# Side-chain edits in a minibinder against PTS glucose transporter subunit IIA

A histidine on a strand, flanked by hydrophobic side chains, marked the binding site on the target, PTS glucose transporter subunit IIA from Neglectibacter timonensis. The binder was a 69-residue helical hairpin. All structures and binding effects were computed rather than measured and may be mistaken.

Target sequence: MHEKNRELLLGCPACGRAALIRECPDQCFAQGMAGSGAVLFPTEKTFLAPANVKIVAQIGFHAVGMVTEEGLELLLHVGLGADHPSERRCSFCVHTGETVRRGMPLLQIEPSAAESGVLPATAFLLCNLTRLRCSCELLRTGFVTAGSDLIRVTF

Starting binder: SKTVKEQIEELFEKFDELLEKKYEEALKLISKKNKSKKEIKEIVDSYLDTILIYYYILKIQVENIVESN

Computed backbone of the complex, before any changes:
């Protein structure tokens, strides 16, 4: 098959609200040090896989590194700013080395991180767009539903 | 046209600056009066988690620099 402008649609990991990553309160993510992406403000505790991915890292109790078959490296990081570990702690629904399909559960926010009634803001990052010579477009901001299309990647 | 060395140096300098800010924030919180041992441990753990995240990001960004040159 010959495709010059191939697309990959990434599903939104969370229900809630989405904004551009530059609006993220964490300066590392907002400055693009981890890549392009979105900041999510979840209203439900479960995060879903944004694509068919292999799980390549579980970091602390709040972050998952993933890679798609195209080699796109993704990071989902729950909790931003000066959050304490208890305010962003998740249970992993997956293990490093696993291959999961888009829409399958990745992380579930633990009760300690939901005590305030506000769930931890979350960064969703595409870490190697430049190396892959691809671009991305955030398809919507504002209210989002987990599993709906959020980011279009163009190769 | 920056060299690989220059790109890596710039990357590390930016992360050093960001991590220094997080370190200073942690020290300020620890130095406030009436912190329990539990609260101090939580502040330190938060800072250590930042180090782990920055390490992961740095590995990816170094790979990006090397593989693009």
């Amino acid at each position: 098959m010959h495709e010059k402008n191939r697309e990959l649609l990434l599903g939104c990991p969370a229900c809630g609200r989405a904004a551009l990553i530059r609006e993220c309160p964490d300066q590392c993510f907002a400055q693009g040090m981890a890549g392009s992406g979105a900041v999510l403000f979840p209203t439900e505790k479960t995060f879903l896989a944004p694509a068919n991915v292999k799980i390549v890292a579980q970091i602390g109790f709040h972050a998952v590194g993933m890679v798609t078959e195209e080699g796109l490296e993704l990071l989902l990081h729950v909790g931003l700013g000066a959050d304490h570990p208890s305010e962003r702690r998740c249970s992993f629904c997956v293990h490093t080395g696993e291959t999961v399909r888009r829409g399958m559960p990745l992380l579930q926010i633990e009760p300690s991180a939901a005590e305030s009634g506000v769930l931890p803001a979350t960064a969703f990052l595409l870490c190697n767009l430049t190396r892959l010579r691809c671009s991305c477009e955030l398809l919507r901001t504002g209210f989002v539903t987990a599993g709906s299309d959020l980011i279009r990647v163009t190769f | 046209s920056k060299t690989v060395k220059e790109q890596i140096e710039e990357l590390f300098e930016k992360f050093d600056e960001l991590l220094e800010k997080k370190y200073e924030e942690a020290l300020k919180l620890i130095s406030k009066k009436n912190k329990s041992k539990k609260e101090i441990k939580e502040i330190v753990d938060s800072y250590l988690d930042t180090i782990l995240i920055y390490y992961y990001i740095l590995k990816i960004q170094v790979e990006n620099i090397v593989e693009s040159n």

The binder's second helix crossed target I59, L75 and the histidine, H77, while its first lay against target C28 and M33. Each variant was compared with the parent sequence, the best design up to that point. All edits were in the binder.

## S to Q at position 46, I to W at 53, Y to F at 56, Q to F at 61

Bottom line: much poorer predicted binding, with no reliable placement. I53 had rested against target I59 and H77, where tryptophan may have been too bulky. S46 and Q61 had also hydrogen-bonded to the target backbone, so the cause remained unresolved.

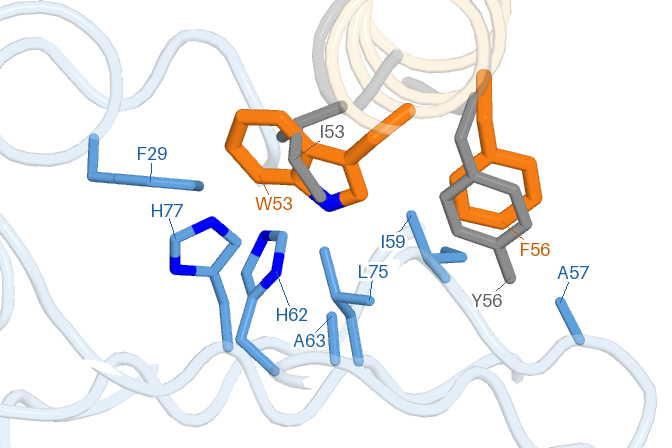
Edits at binder positions 53 and 56 near target I59, L75 and H77, with old side chains gray, new ones orange and target residues blue. Only one of the repeated predictions is pictured each time, with dashes for its possible hydrogen bonds; the text counts only contacts that most of the models share.

## I to Y at position 60, E to Y at 63, N to Q at 64

These edits were predicted to render the binder far less potent, and its position became uncertain. I60 had touched target C127, while N64 hydrogen-bonded to that residue's backbone and to target R131. Larger replacements may have crowded this loop.

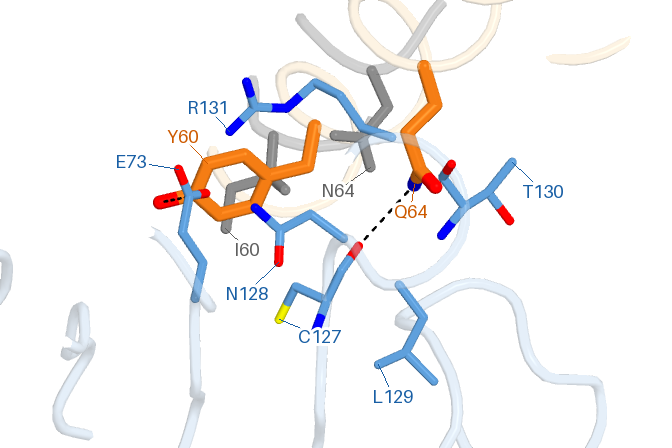
I to Y at position 60 and N to Q at 64, near target C127, N128 and R131.

## I to F at position 43, I to L at 57, N to D at 64, E to T at 67

The binder's modelled hold was much weaker. L57 retained hydrophobic contact, but D64 and Q61 lacked the former hydrogen bonds to the target C127 backbone. Aspartate, unlike asparagine, has no side-chain donor, which may have contributed.

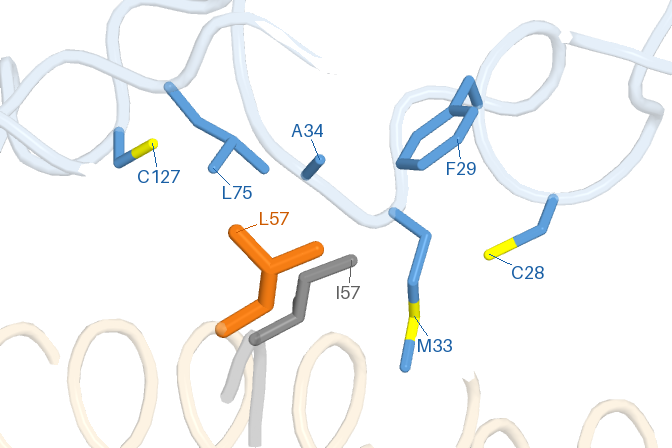
I to L at position 57, near target F29, A34 and L75.

## S to D at position 46, I to V at 53, S to T at 68

Predicted binding appeared enhanced, and this variant became the parent sequence. D46 exchanged a hydrogen bond to the target D83 backbone for a salt bridge with target R88, plausibly a useful trade. The smaller V53 still reached target I59 and H77, while T68 stayed peripheral.

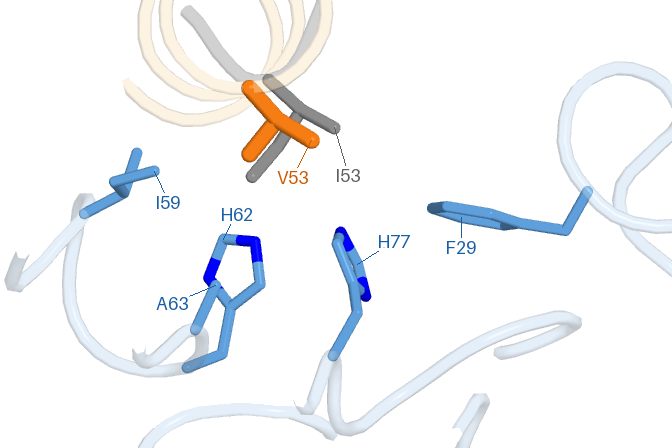
I to V at position 53, near target I59 and H77.

## I to P at position 57, E to K at 63

The prediction was far poorer binding, without a dependable pose. Proline probably disrupted the helix where I57 had met target F29, A34 and L75. The charge reversal also removed an acidic partner of target R131.

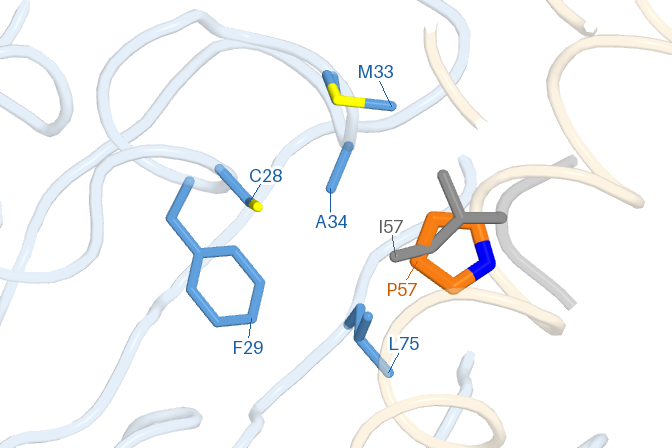
I to P at position 57, near target F29, A34 and L75.

## E to K at position 9, L to K at 29, D to S at 49, T to D at 50

This set was predicted to render the binder more potent and was carried forward. S49 hydrogen-bonded to target H62 and the F61 backbone, while D50 engaged target H62 and R88. K29 grazed the target and K9 stayed clear, suggesting that the new polar network mattered most.

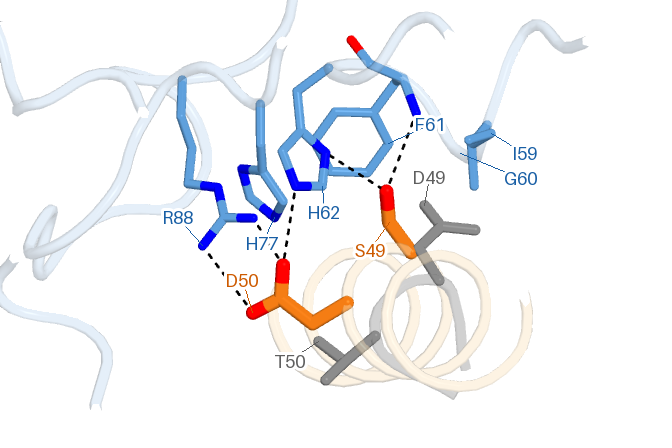
D to S at position 49 and T to D at 50, near target F61, H62 and R88.

## L to K at position 18, D to V at 50, Q to Y at 61, E to V at 67

The computed hold was far weaker, and no trustworthy complex emerged. The valines could not reproduce salt bridges to target R88 and R131, and K18 placed charge where leucine had met target C28. Any of these, or replacing Q61, could have been responsible.

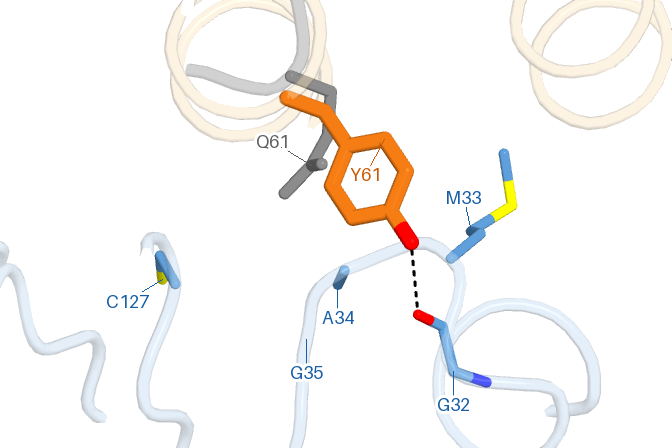
Q to Y at position 61, near target M33, A34 and C127.

## K to R at position 21, V to Q at 53

Modelled binding appeared greatly diminished. R21, like the lysine, only brushed target Q27. Q53 brought a polar amide against target I59, L75 and H77, probably a poor match, and S49 lost contact with target F61.

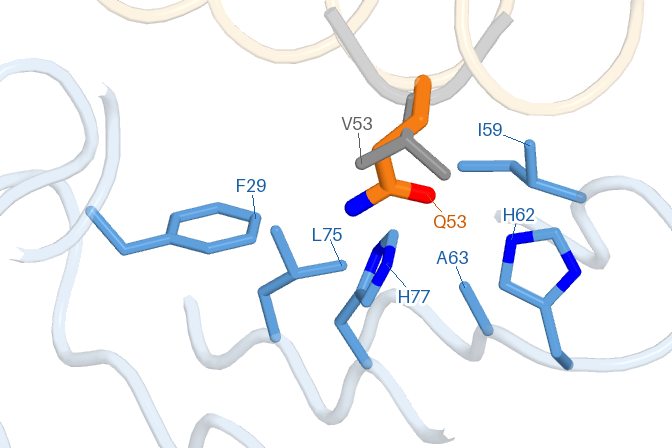
V to Q at position 53, near target I59, L75 and H77.

## K to R at position 29, E to R at 42, S to R at 49, I to M at 57

The outcome was much poorer predicted binding and an unsettled pose. S49 had sat close against the target F61 backbone, perhaps leaving no room for arginine. Added positive charge near target R88 may also have been repulsive.

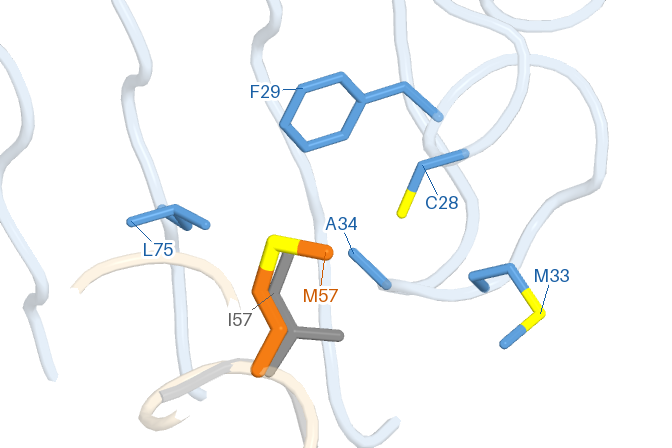
I to M at position 57, near target F29, A34 and L75.

## F to V at position 15, L to I at 52

This pair was expected to render the binder far less potent. F15 had covered target C28 and M33, whereas valine scarcely reached M33, suggesting lost hydrophobic burial. I52 gained contact with target I59, but S49 separated from target F61.

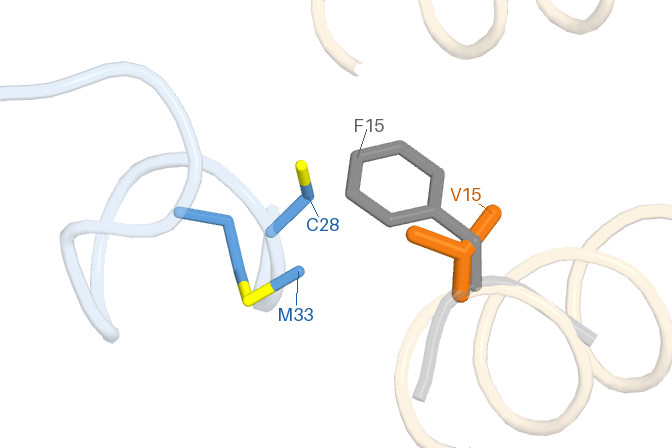
F to V at position 15, near target C28 and M33.

## I to A at position 43, Y to H at 56, Q to V at 61

The predicted hold was much weaker. Y56 had spanned target A57, I59, G65 and L75, of which the smaller, more polar histidine retained only I59. V61 could not hydrogen-bond to target C127, and A43 lost a marginal contact.

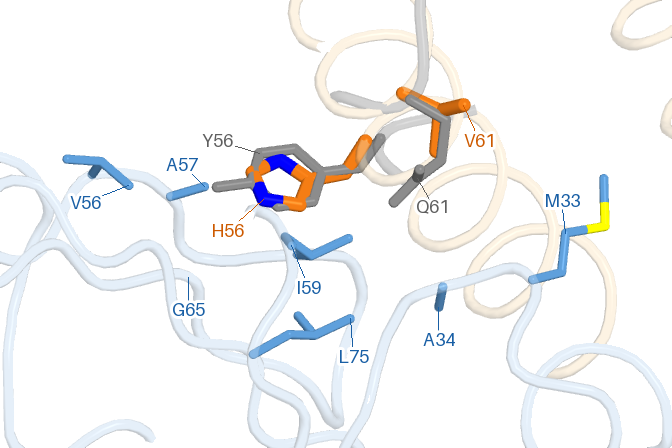
Y to H at position 56 and Q to V at 61, near target M33, I59 and L75.

## K to Y at position 29, E to M at 42, V to Q at 53, Q to D at 61

Computed binding appeared sharply diminished, with no credible placement. Glutamine again occupied the largely hydrophobic position 53, and D61 lacked a donor for the target C127 backbone. Neither effect was isolated.

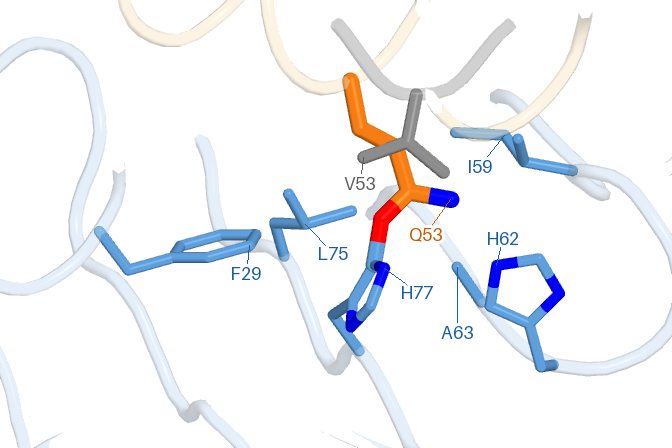
V to Q at position 53, near target F29, I59 and H77.

## K to Y at position 33, I to V at 51

Predicted binding improved, and both edits entered the parent sequence. In the binder's loop, K33 had made no lasting contact, whereas Y33 lay against target D83 and H84 and hydrogen-bonded to D83. Binder K29 and K32 also engaged that target loop, and V51 remained outside the interface. The extended footprint apparently outweighed lost hydrogen bonds to target H62 and R131.

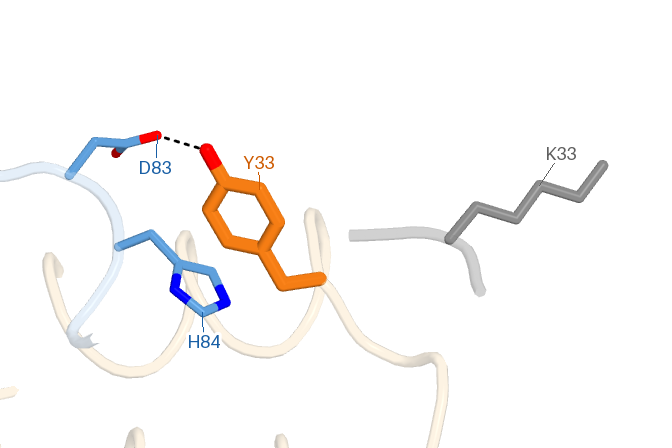
K to Y at position 33, near target D83 and H84, with the old binder superposed on the new pose.

## F to A at position 15, N to A at 64

The alanines were predicted to render the binder much less potent. A15 kept target M33 but lost C28, and A64 gave up target N128 and the hydrogen bond to C127. Both helices probably lost anchorage.

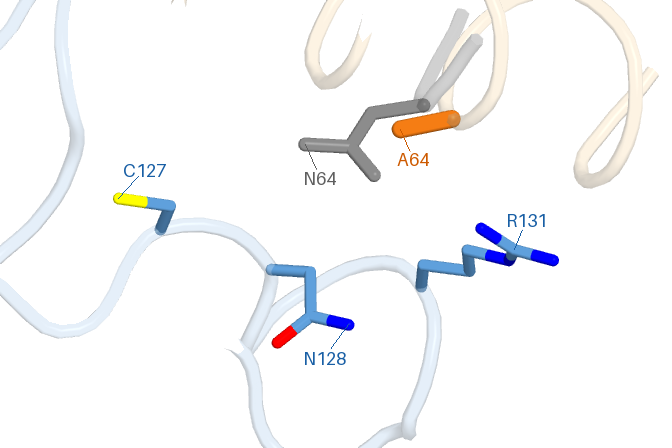
N to A at position 64, near target C127, N128 and R131.

## E to R at position 39, V to T at 53, N to Y at 64

The modelled hold was far weaker. T53 gained a hydrogen bond to target H77 but lost I59, while R39 and Y64 forfeited hydrogen bonds to target H84 and C127, respectively. The new polar contact apparently could not compensate.

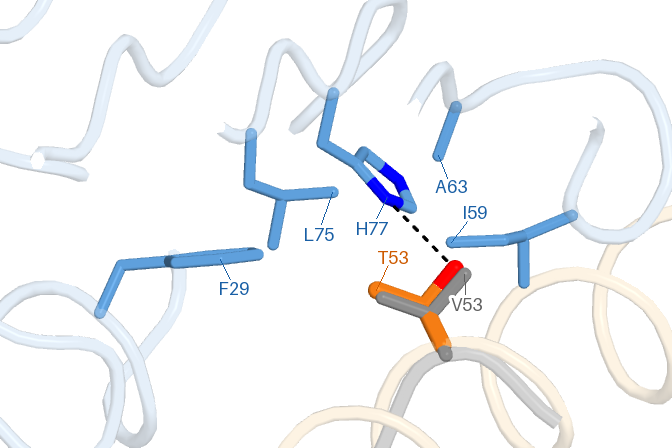
V to T at position 53, near target I59 and H77.

## Y to Q at position 33, E to P at 39, E to T at 42

Predicted binding appeared greatly diminished. None of the replacements maintained target contact, removing hydrogen bonds to target D83 and H84 and a salt bridge with R89. Release of this edge of the site probably explained the decline.

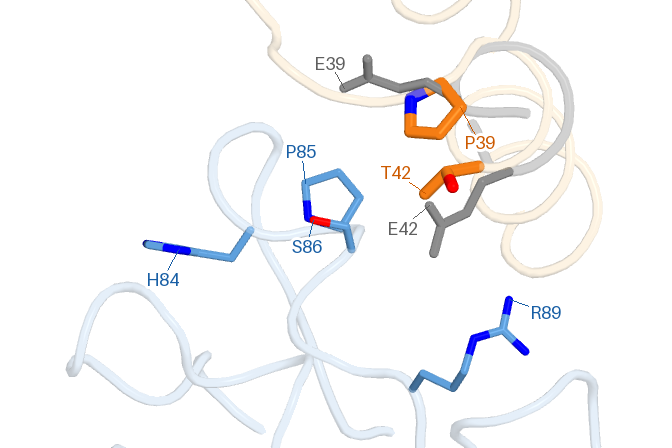
E to P at position 39 and E to T at 42, near target H84, P85 and R89.

## The resulting design and the target's preferences

The best design, with far better predicted binding than the start, carried K9, K29, Y33, D46, S49, D50, V51, V53 and T68.

Final binder: SKTVKEQIKELFEKFDELLEKKYEEALKKISKYNKSKKEIKEIVDDYLSDVLVYYYILKIQVENIVETN

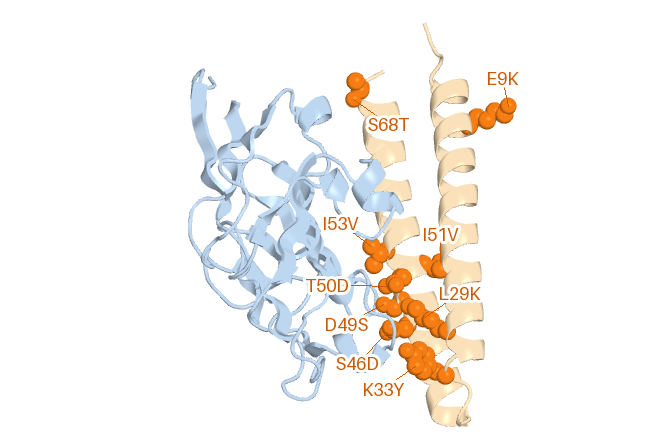
The final complex, with the target pale blue, the binder pale orange and side chains differing from the start as orange spheres.

Because edits came in groups, individual preferences remained inferences. The predictions favored a hydrophobic center: binder F15 and L18 against target C28, compact V53 against target I59 and H77, and Y56 and I57 against target L75. At one end, they favored the amides of binder Q61 and N64 for the target C127 backbone. At the other, they favored acids at binder positions 42, 46 and 50 facing target R88 and R89, a small hydroxyl at 49 beside target F61, and binder Y33 and E39 against the loop bearing target D83 and H84.

The changes to avoid, by the same predictions, were smaller side chains at binder positions 15 and 56, polar or bulky ones at 53, replacement of either amide, proline within the second helix, and positive charge facing the target's arginines.